# Nanobody mutations against the PTB domain of insulin receptor substrate 2

The target was the IRS-type PTB domain of human insulin receptor substrate 2.

Target sequence: YREVWQVNLKPKGLGQSKNLTGVYRLCLSARTIGFVKLNCEQPSVTLQLMNIRRCGHSDSFFFIEVGRSAVTGPGELWMQADDSVVAQNIHETILEAMKALKELF

Starting nanobody, numbered sequentially along the chain: EVQLLESGGGEVQPGGSLRLSCAASGFTFSKYHMSWYRQAPGKQREWVSIIYNDGDTKYAESVKGRFTISRDNAKNTLYLQMSSLRAEDTAVYYCARNDDVVTIRDKYGSAAYWGQGTLVTVKP

Structure prediction before any mutation:
């Protein structure tokens, strides 16, 4: 993975509807982000960066919205980072990865 | 360079229909979310509709049920089918390409590239 963060997935949006709540490792690769439980090696879910419609942060929270092509179906996934600096770092890093992926073509 | 060219504007009676087109070039059209905005005389530009790169759509409440956004990725063309037109729909309509940079403040997305616009006039 290029980057890994610890996040707490909230019971909001896809967190509730797909039972993706609690503490995960958010793992960034060249084309994907994965959500891996702390005691697991395999992701509970892997999302393609190209399927992210938007992302942002507010205070210590980071969120993404994915489209209907995502393995989860469309919706929002909200997560709490350690603090607002980490949430901003997650946001900026994922945005740069999304931009880099679009520039490859 | 990114180029967006709107067409299909004109004068129409209340209750009438128009179809706007936007020819896109200079980028891989299918990878981007695309939007329509409009600006009425003396008002700020407002968001009308978005179509995502996966084909899903959203609409401003003022046009929901009357306007249909669509895209043809093979022709690099964005469309807006307008029906049941009202006097308040009179505006210059702009095609826009959305970049993926969206903040909480930019609820309907941020557009980095805009066309020159096409005028739609609905007679009172």
């Amino acid at each position: 993975y290029r980057e890994v963060w610890q996040v707490n997935l909230k019971p909001k949006g896809l967190g509730q509807s797909k039972n993706l709540t609690g503490v995960y490792r958010l793992c960034l690769s060249a084309r994907t982000i994965g959500f891996v439980k702390l005691n697991c090696e395999q992701p509970s879910v892997t999302l393609q960066l190209m399927n992210i419609r938007r992302c942002g942060h507010s205070d210590s929270f980071f969120f993404i919205e994915v489209g209907r092509s995502a393995v989860t179906g469309p919706g929002e996934l909200w997560m709490q980072a350690d603090d607002s600096v980490v949430a901003q770092n997650i946001h900026e890093t994922i945005l740069e990865a999304m931009k880099a992926l679009k520039e490859l073509f | 360079e990114v180029q967006l060219l709107e067409s299909g504007g004109g004068e129409v009676q209340p209750g009438g229909s128009l179809r706007l087109s936007c020819a896109a070039s200079g980028f891989t059209f299918s990878k981007y979310h695309m939007s329509w905005y409009r600006q009425a005389p003396g008002k700020q530009r407002e968001w009308v509709s978005i179509i995502y790169n996966d084909g899903d759509t959203k609409y401003a409440e003022s046009v929901k049920g009357r306007f249909t956004i669509s895209r043809d990725n093979a022709k690099n063309t964005l469309y807006l089918q307008m029906s049941s037109l009202r006097a308040e729909d009179t505006a210059v309509y702009y095609c826009a390409r959305n970049d993926d940079v969206v903040t909480i403040r930019d609820k309907y997305g941020s557009a980095a590239y805009w066309g020159q616009g096409t005028l739609v006039t609905v007679k009172p």

All structures and binding outcomes were predicted from modelled interfaces, and none was measured.

## Round 1: K31L, K58R, D106T

Together, K31L, K58R and D106T were predicted to strengthen binding, and this design became the incumbent, the best so far. The starting nanobody could not be placed reliably on the target. Now L31 in CDR1 lay against target M50 and F105, nonpolar partners suited to leucine. Binder R58 in CDR2 sat near the like-charged target R53, and T106 in CDR3 grazed target R54. No mutation could be credited alone.

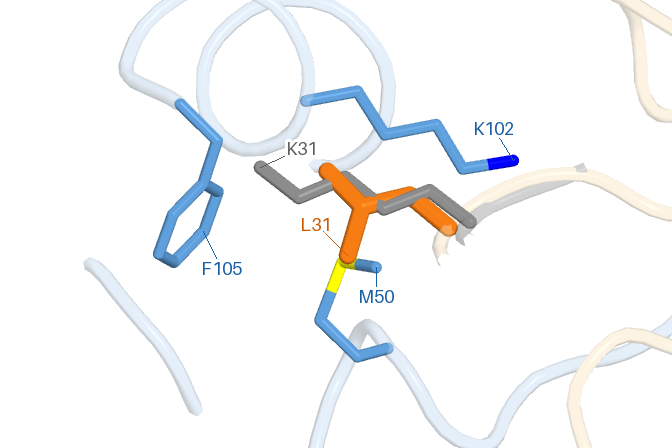
K31L beside target M50, K102 and F105, with the old side chain gray, the new one orange and target residues blue. Only one of the repeated predictions is pictured each time, with dashes for its possible hydrogen bonds; the discussion ignores those that don't recur across predictions.

## Round 2: L31K, D100P, V102M

L31K, D100P and V102M underperformed in silico and were dropped. No dependable binding mode emerged. Lysine replaced the leucine resting on target M50 and F105, plausibly a poor exchange. In CDR3, D100 had lacked a stable partner and V102 had only brushed target C55, G56 and H91, though proline may have constrained the loop.

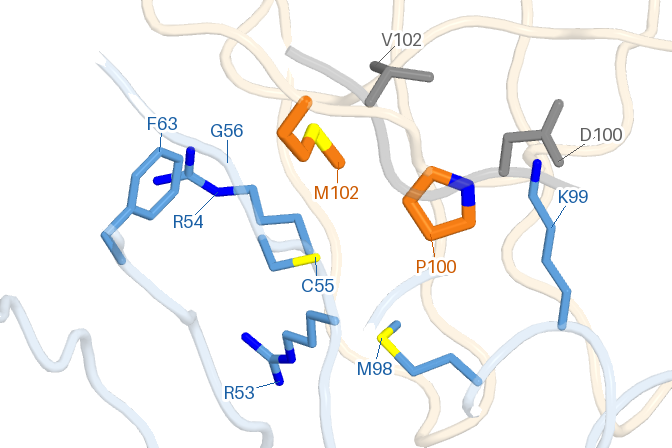
V102M and D100P with target R53, R54, C55, F63 and M98.

## Round 3: G55Y, D56E, K107Q

G55Y, D56E and K107Q brought a slight predicted loss, so the incumbent stayed. Binder D56 had formed a salt bridge with target R53, G55 had skimmed target R68, and the K107 backbone had hydrogen-bonded to target R54. The variant's placement was uncertain, but the larger CDR2 side chains may have fitted less well.

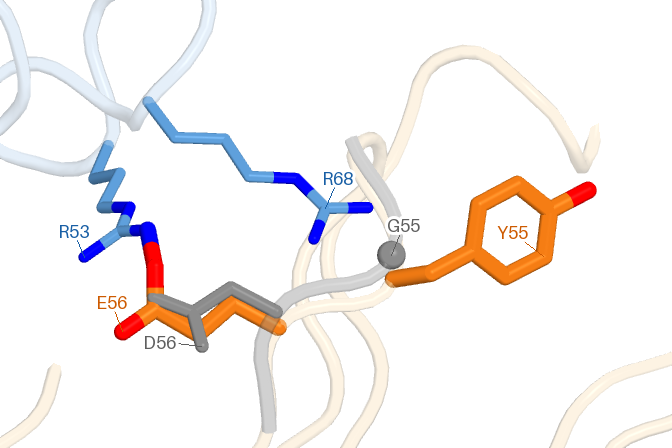
D56E and G55Y near target R53 and R68.

## Round 4: Y52F, D100N, V101S, I104L

Predicted binding was stronger with Y52F, D100N, V101S and I104L, and all were retained. Unlike the unengaged aspartate, N100 hydrogen-bonded to target K102 and the backbone of I52 and R53, touched target M98, and paired backbone to backbone with target C55. A neutral amide can donate hydrogen bonds, which probably suited this strand.

Binder S101 lost valine's packing on target R54 and C55, but kept L95 and bonded to H91. Binder F52 reached target R54 as well as R53, whereas L104 gave up isoleucine's contacts with target S58, F63 and W78. Elsewhere, binder R58 gained a salt bridge with target E65, and binder V102 met target F63.

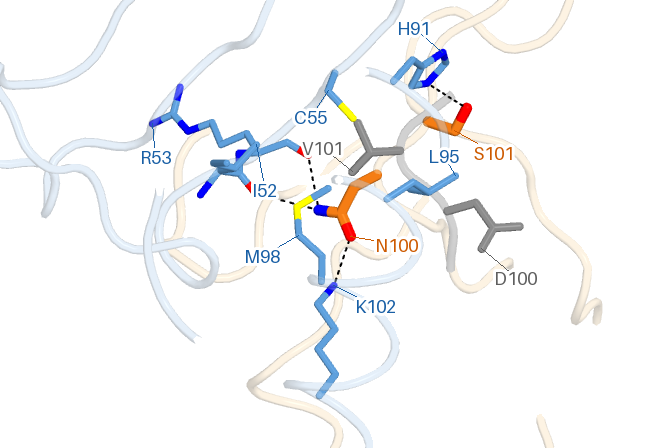
D100N and V101S with target I52, R53, C55, H91 and K102, the old binder overlaid on the new pose.

## Round 5: H33N, N53D, T57S

The variant carrying H33N, N53D and T57S outperformed the incumbent in silico and replaced it. In CDR1, N33 kept histidine's hydrogen bond to the target R53 backbone without its packing. Binder position 53 still only grazed target M50, position 57 stayed free, and N100 lost its bond to target I52. These contacts did not explain the improvement.

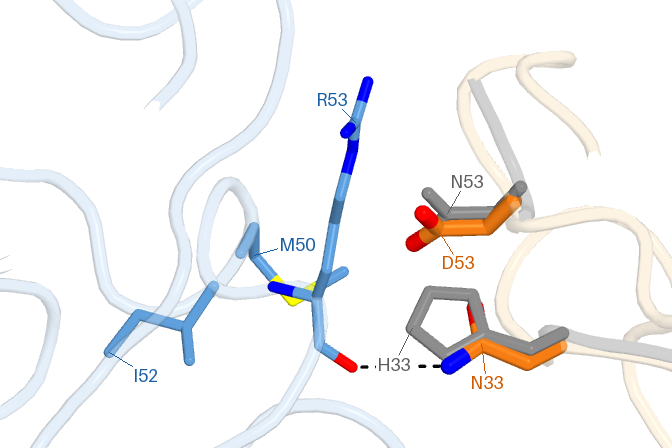
H33N and N53D alongside target M50, I52 and R53.

## Round 6: V102I

V102I was predicted to weaken binding and was discarded. Isoleucine preserved valine's packing against target R54 and F63 and its backbone pairing with C55. Binder N100 regained its bond to target I52, but binder R58 approached the positive target R54. The cause was unclear, although the extra methylene may have strained a snug fit.

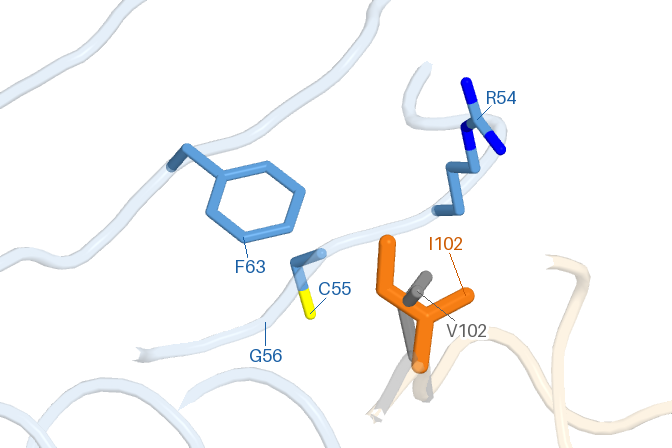
V102I among target R54, C55, G56 and F63.

## Round 7: D56E, S101Q, V102F

A large predicted loss followed D56E, S101Q and V102F, which were not kept. The model could no longer position the nanobody with confidence. Each mutation enlarged an engaged side chain: D56 had paired with target R53, S101 with target H91, and V102 with target R54 and F63. Crowding was a plausible cause.

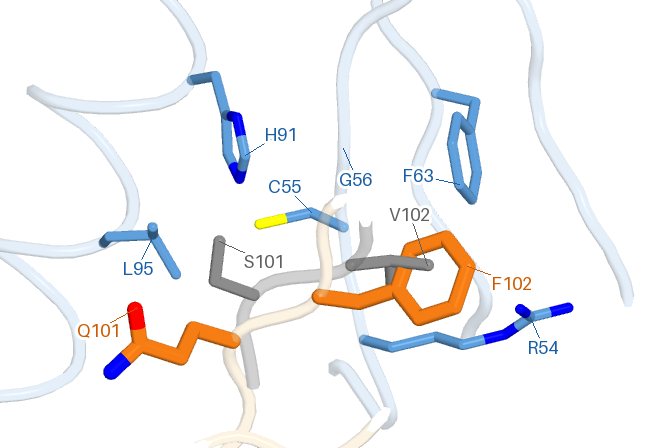
V102F and S101Q with target R54, F63, H91 and L95.

## Round 8: T28M, L31I, N33Y

With T28M, L31I and N33Y, the nanobody was far less likely to bind, by the model, and the incumbent stood. Previously, T28 had brushed target F105, L31 had contacted target M50 and K102, and N33 had bonded to the target R53 backbone. No reliable complex remained, perhaps because CDR1 could not accommodate the altered branching or added bulk.

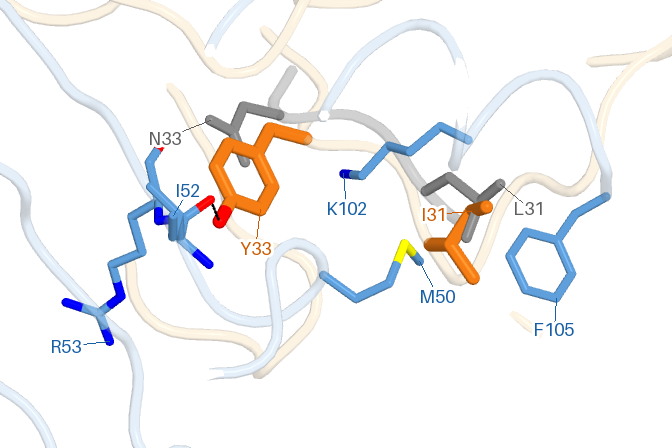
L31I and N33Y beside target M50, R53, K102 and F105.

## Round 9: Y32F, N33H, F52Y, S57T

Y32F, N33H, F52Y and S57T underperformed badly in silico and were rejected. Binder Y32 had leaned on target K102, N33 and F52 had engaged target R53, and S57 had been free. Although H33, Y52 and T57 had been tolerated earlier, this variant had no trustworthy pose. The missing Y32 hydroxyl or the changed surroundings may have mattered.

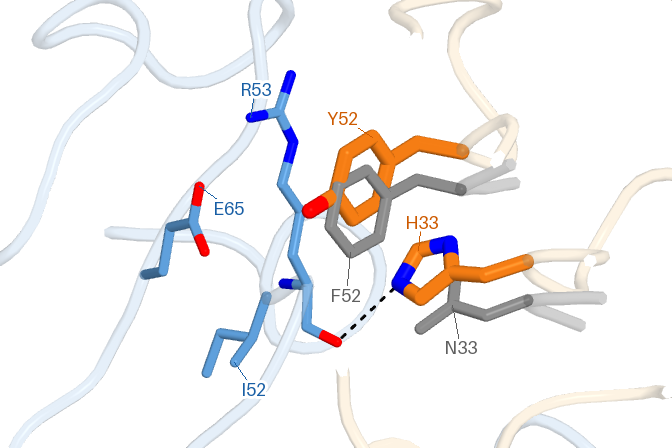
N33H and F52Y with target I52, R53 and E65.

## Round 10: N33D

N33D alone made predicted binding much weaker, so asparagine stayed. The hydrogen bond to the target R53 backbone gave way to a glancing contact. Asparagine and histidine can donate to a backbone carbonyl and aspartate cannot, which probably outweighed any attraction to the arginine. Binder D54 also traded its backbone hydrogen bond to target R68 for packing, and a new contact between L104 and target W78 did not compensate.

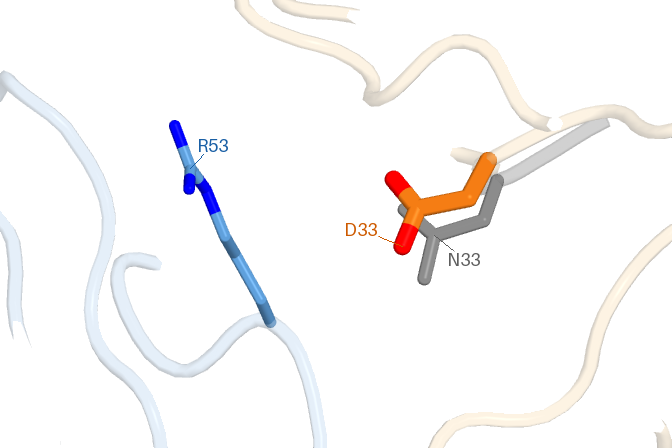
N33D next to target R53.

## Round 11: Y32W, D54E, D56Y

Y32W, D54E and D56Y were predicted to weaken binding greatly and were set aside. Both CDR2 aspartates had formed salt bridges with target R53, while Y32 had rested on target K102. Removing one carboxylate and lengthening the other side chain may have undone that pairing, though the new arrangement was too uncertain to interpret.

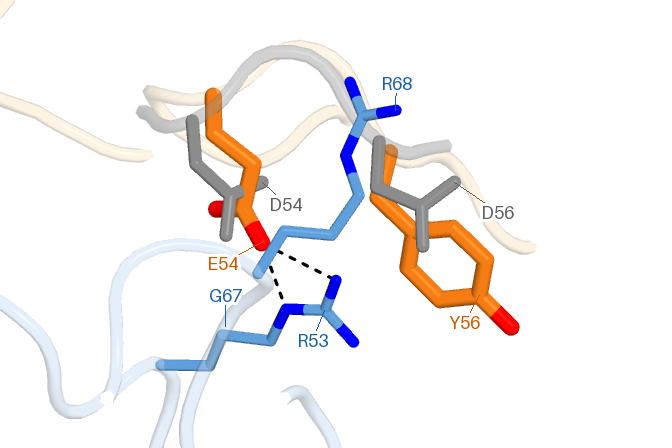
D54E and D56Y near target R53, G67 and R68.

## Round 12: T28W, Y32W, D54W, G55D

T28W, Y32W, D54W and G55D produced a large predicted loss, leaving the incumbent in place. No credible pose was found. Tryptophans replaced the D54 carboxylate that had bridged to target R53 and the residues beside target F105 and K102. A new acid at position 55, where glycine had skimmed target R68, apparently could not make up for this.

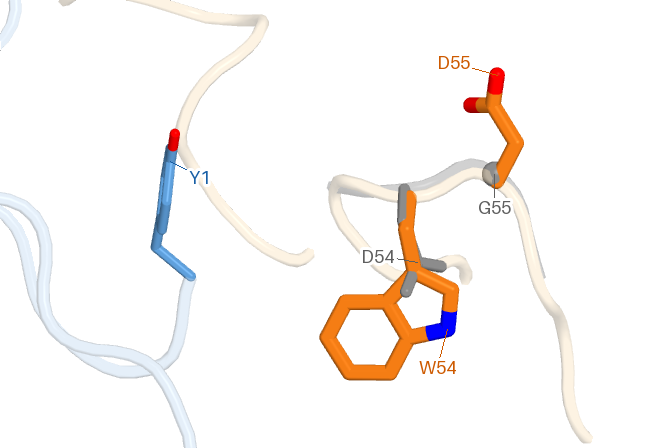
D54W and G55D with target Y1, the old binder overlaid on the new pose.

## Round 13: N98D, R105K, A111P

N98D, R105K and A111P in CDR3 yielded a predicted gain and were carried forward. D98 now lightly touched target R53, while positions 105 and 111 remained without stable partners. Binder T28 gained a hydrogen bond to the target F105 backbone, and binder R58 neared target R54. Charge attraction or a stiffer loop may have helped, but neither was isolated.

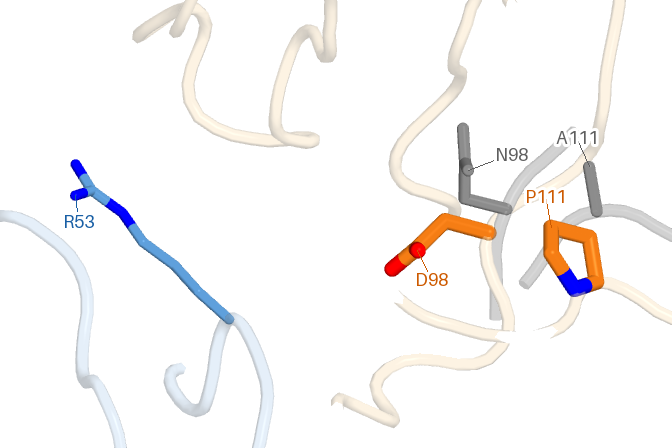
N98D and A111P with target R53.

## Round 14: T103N

Predicted binding was slightly stronger with T103N, which joined the incumbent. Neither residue contacted the target consistently, suggesting an indirect effect. Neighbouring L104 picked up target H57, while T28 lost its bond to target F105 and L31 stopped packing against target M50 and K102.

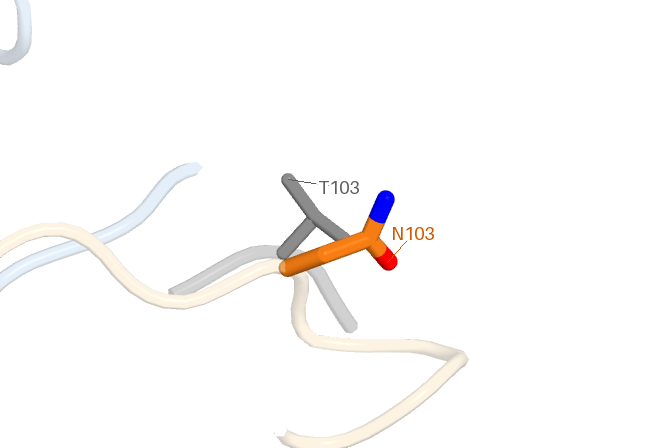
T103N, with no target residue close enough to draw.

## Round 15: N33H, F52Y, L104I

The reversions N33H, F52Y and L104I sharply underperformed in silico and were not adopted. H33 kept the bond to the target R53 backbone, Y52 added hydrogen bonds to target R54 and E65, and I104 covered the same patch as leucine. Binder D54 lost its bond to the target R68 backbone, but the contacts offered little explanation for so large a drop.

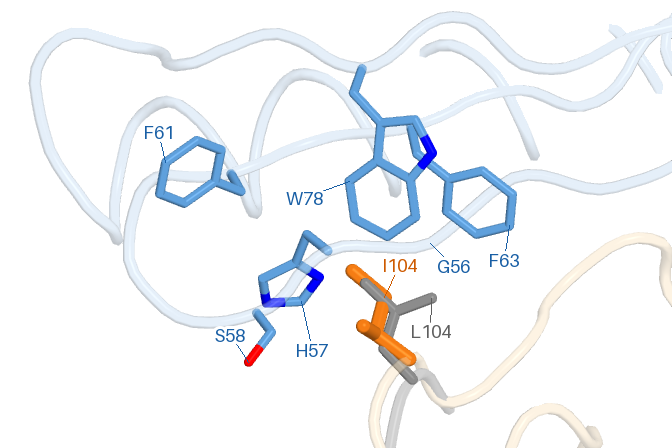
L104I against target G56, H57, S58, F63 and W78.

## Round 16: L104E

L104E left predicted binding essentially unchanged, and leucine was retained. It had covered target G56, H57, S58, F63 and W78, whereas glutamate merely brushed H57. Meanwhile, binder T28 and L31 recovered contacts with target F105 and M50, respectively. Either the patch contributed little or the CDR1 contacts may have offset its loss.

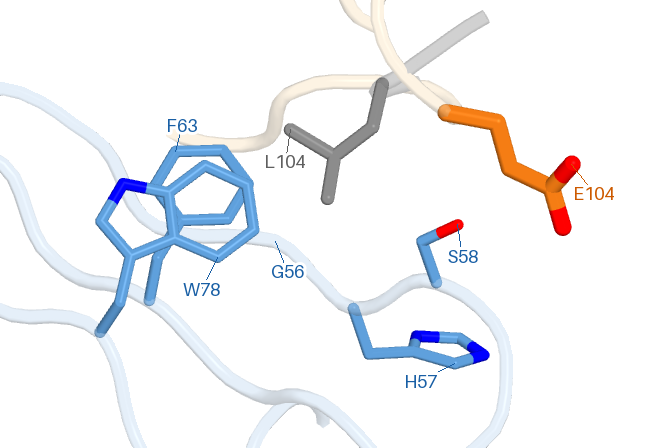
L104E with target G56, H57, S58, F63 and W78.

## What the predictions favor

The best design came from round 14, with a confidently modelled interface and far stronger predicted binding than the start.

Final sequence: EVQLLESGGGEVQPGGSLRLSCAASGFTFSLYNMSWYRQAPGKQREWVSIIFDDGDSRYAESVKGRFTISRDNAKNTLYLQMSSLRAEDTAVYYCARDDNSVNLKTKYGSPAYWGQGTLVTVKP

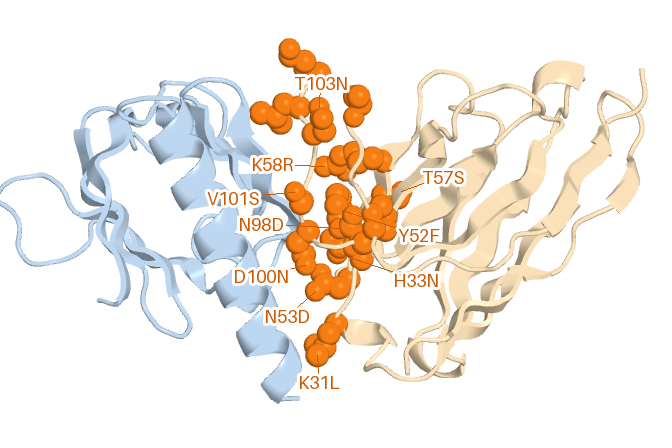
The final complex, with the target pale blue, the binder pale orange and side chains differing from the start as orange spheres.

The predictions favored a binder organized around the target strand from R53 to C55. Binder aspartates at 54 and 56 paired with target R53, F52 lay against target R53 and R54, and binder R58 bridged to target E65. Neutral amides at binder positions 33 and 100 bonded to the strand's backbone, while N100 and V102 paired their main chains with target C55. Along the target's helical face, a small polar S101 met target H91 and L95, and aromatic Y32 met target K102, with nonpolar L31 on target F105 nearby.

Single mutations argued against aspartate at binder position 33 and isoleucine in place of V102, whereas position 104 tolerated glutamate. Combined mutations suggested, less directly, avoiding larger side chains at binder positions 32, 33, 54 to 56 and 101, and a joint return to H33 and Y52. Extra contacts alone did not ensure a predicted gain.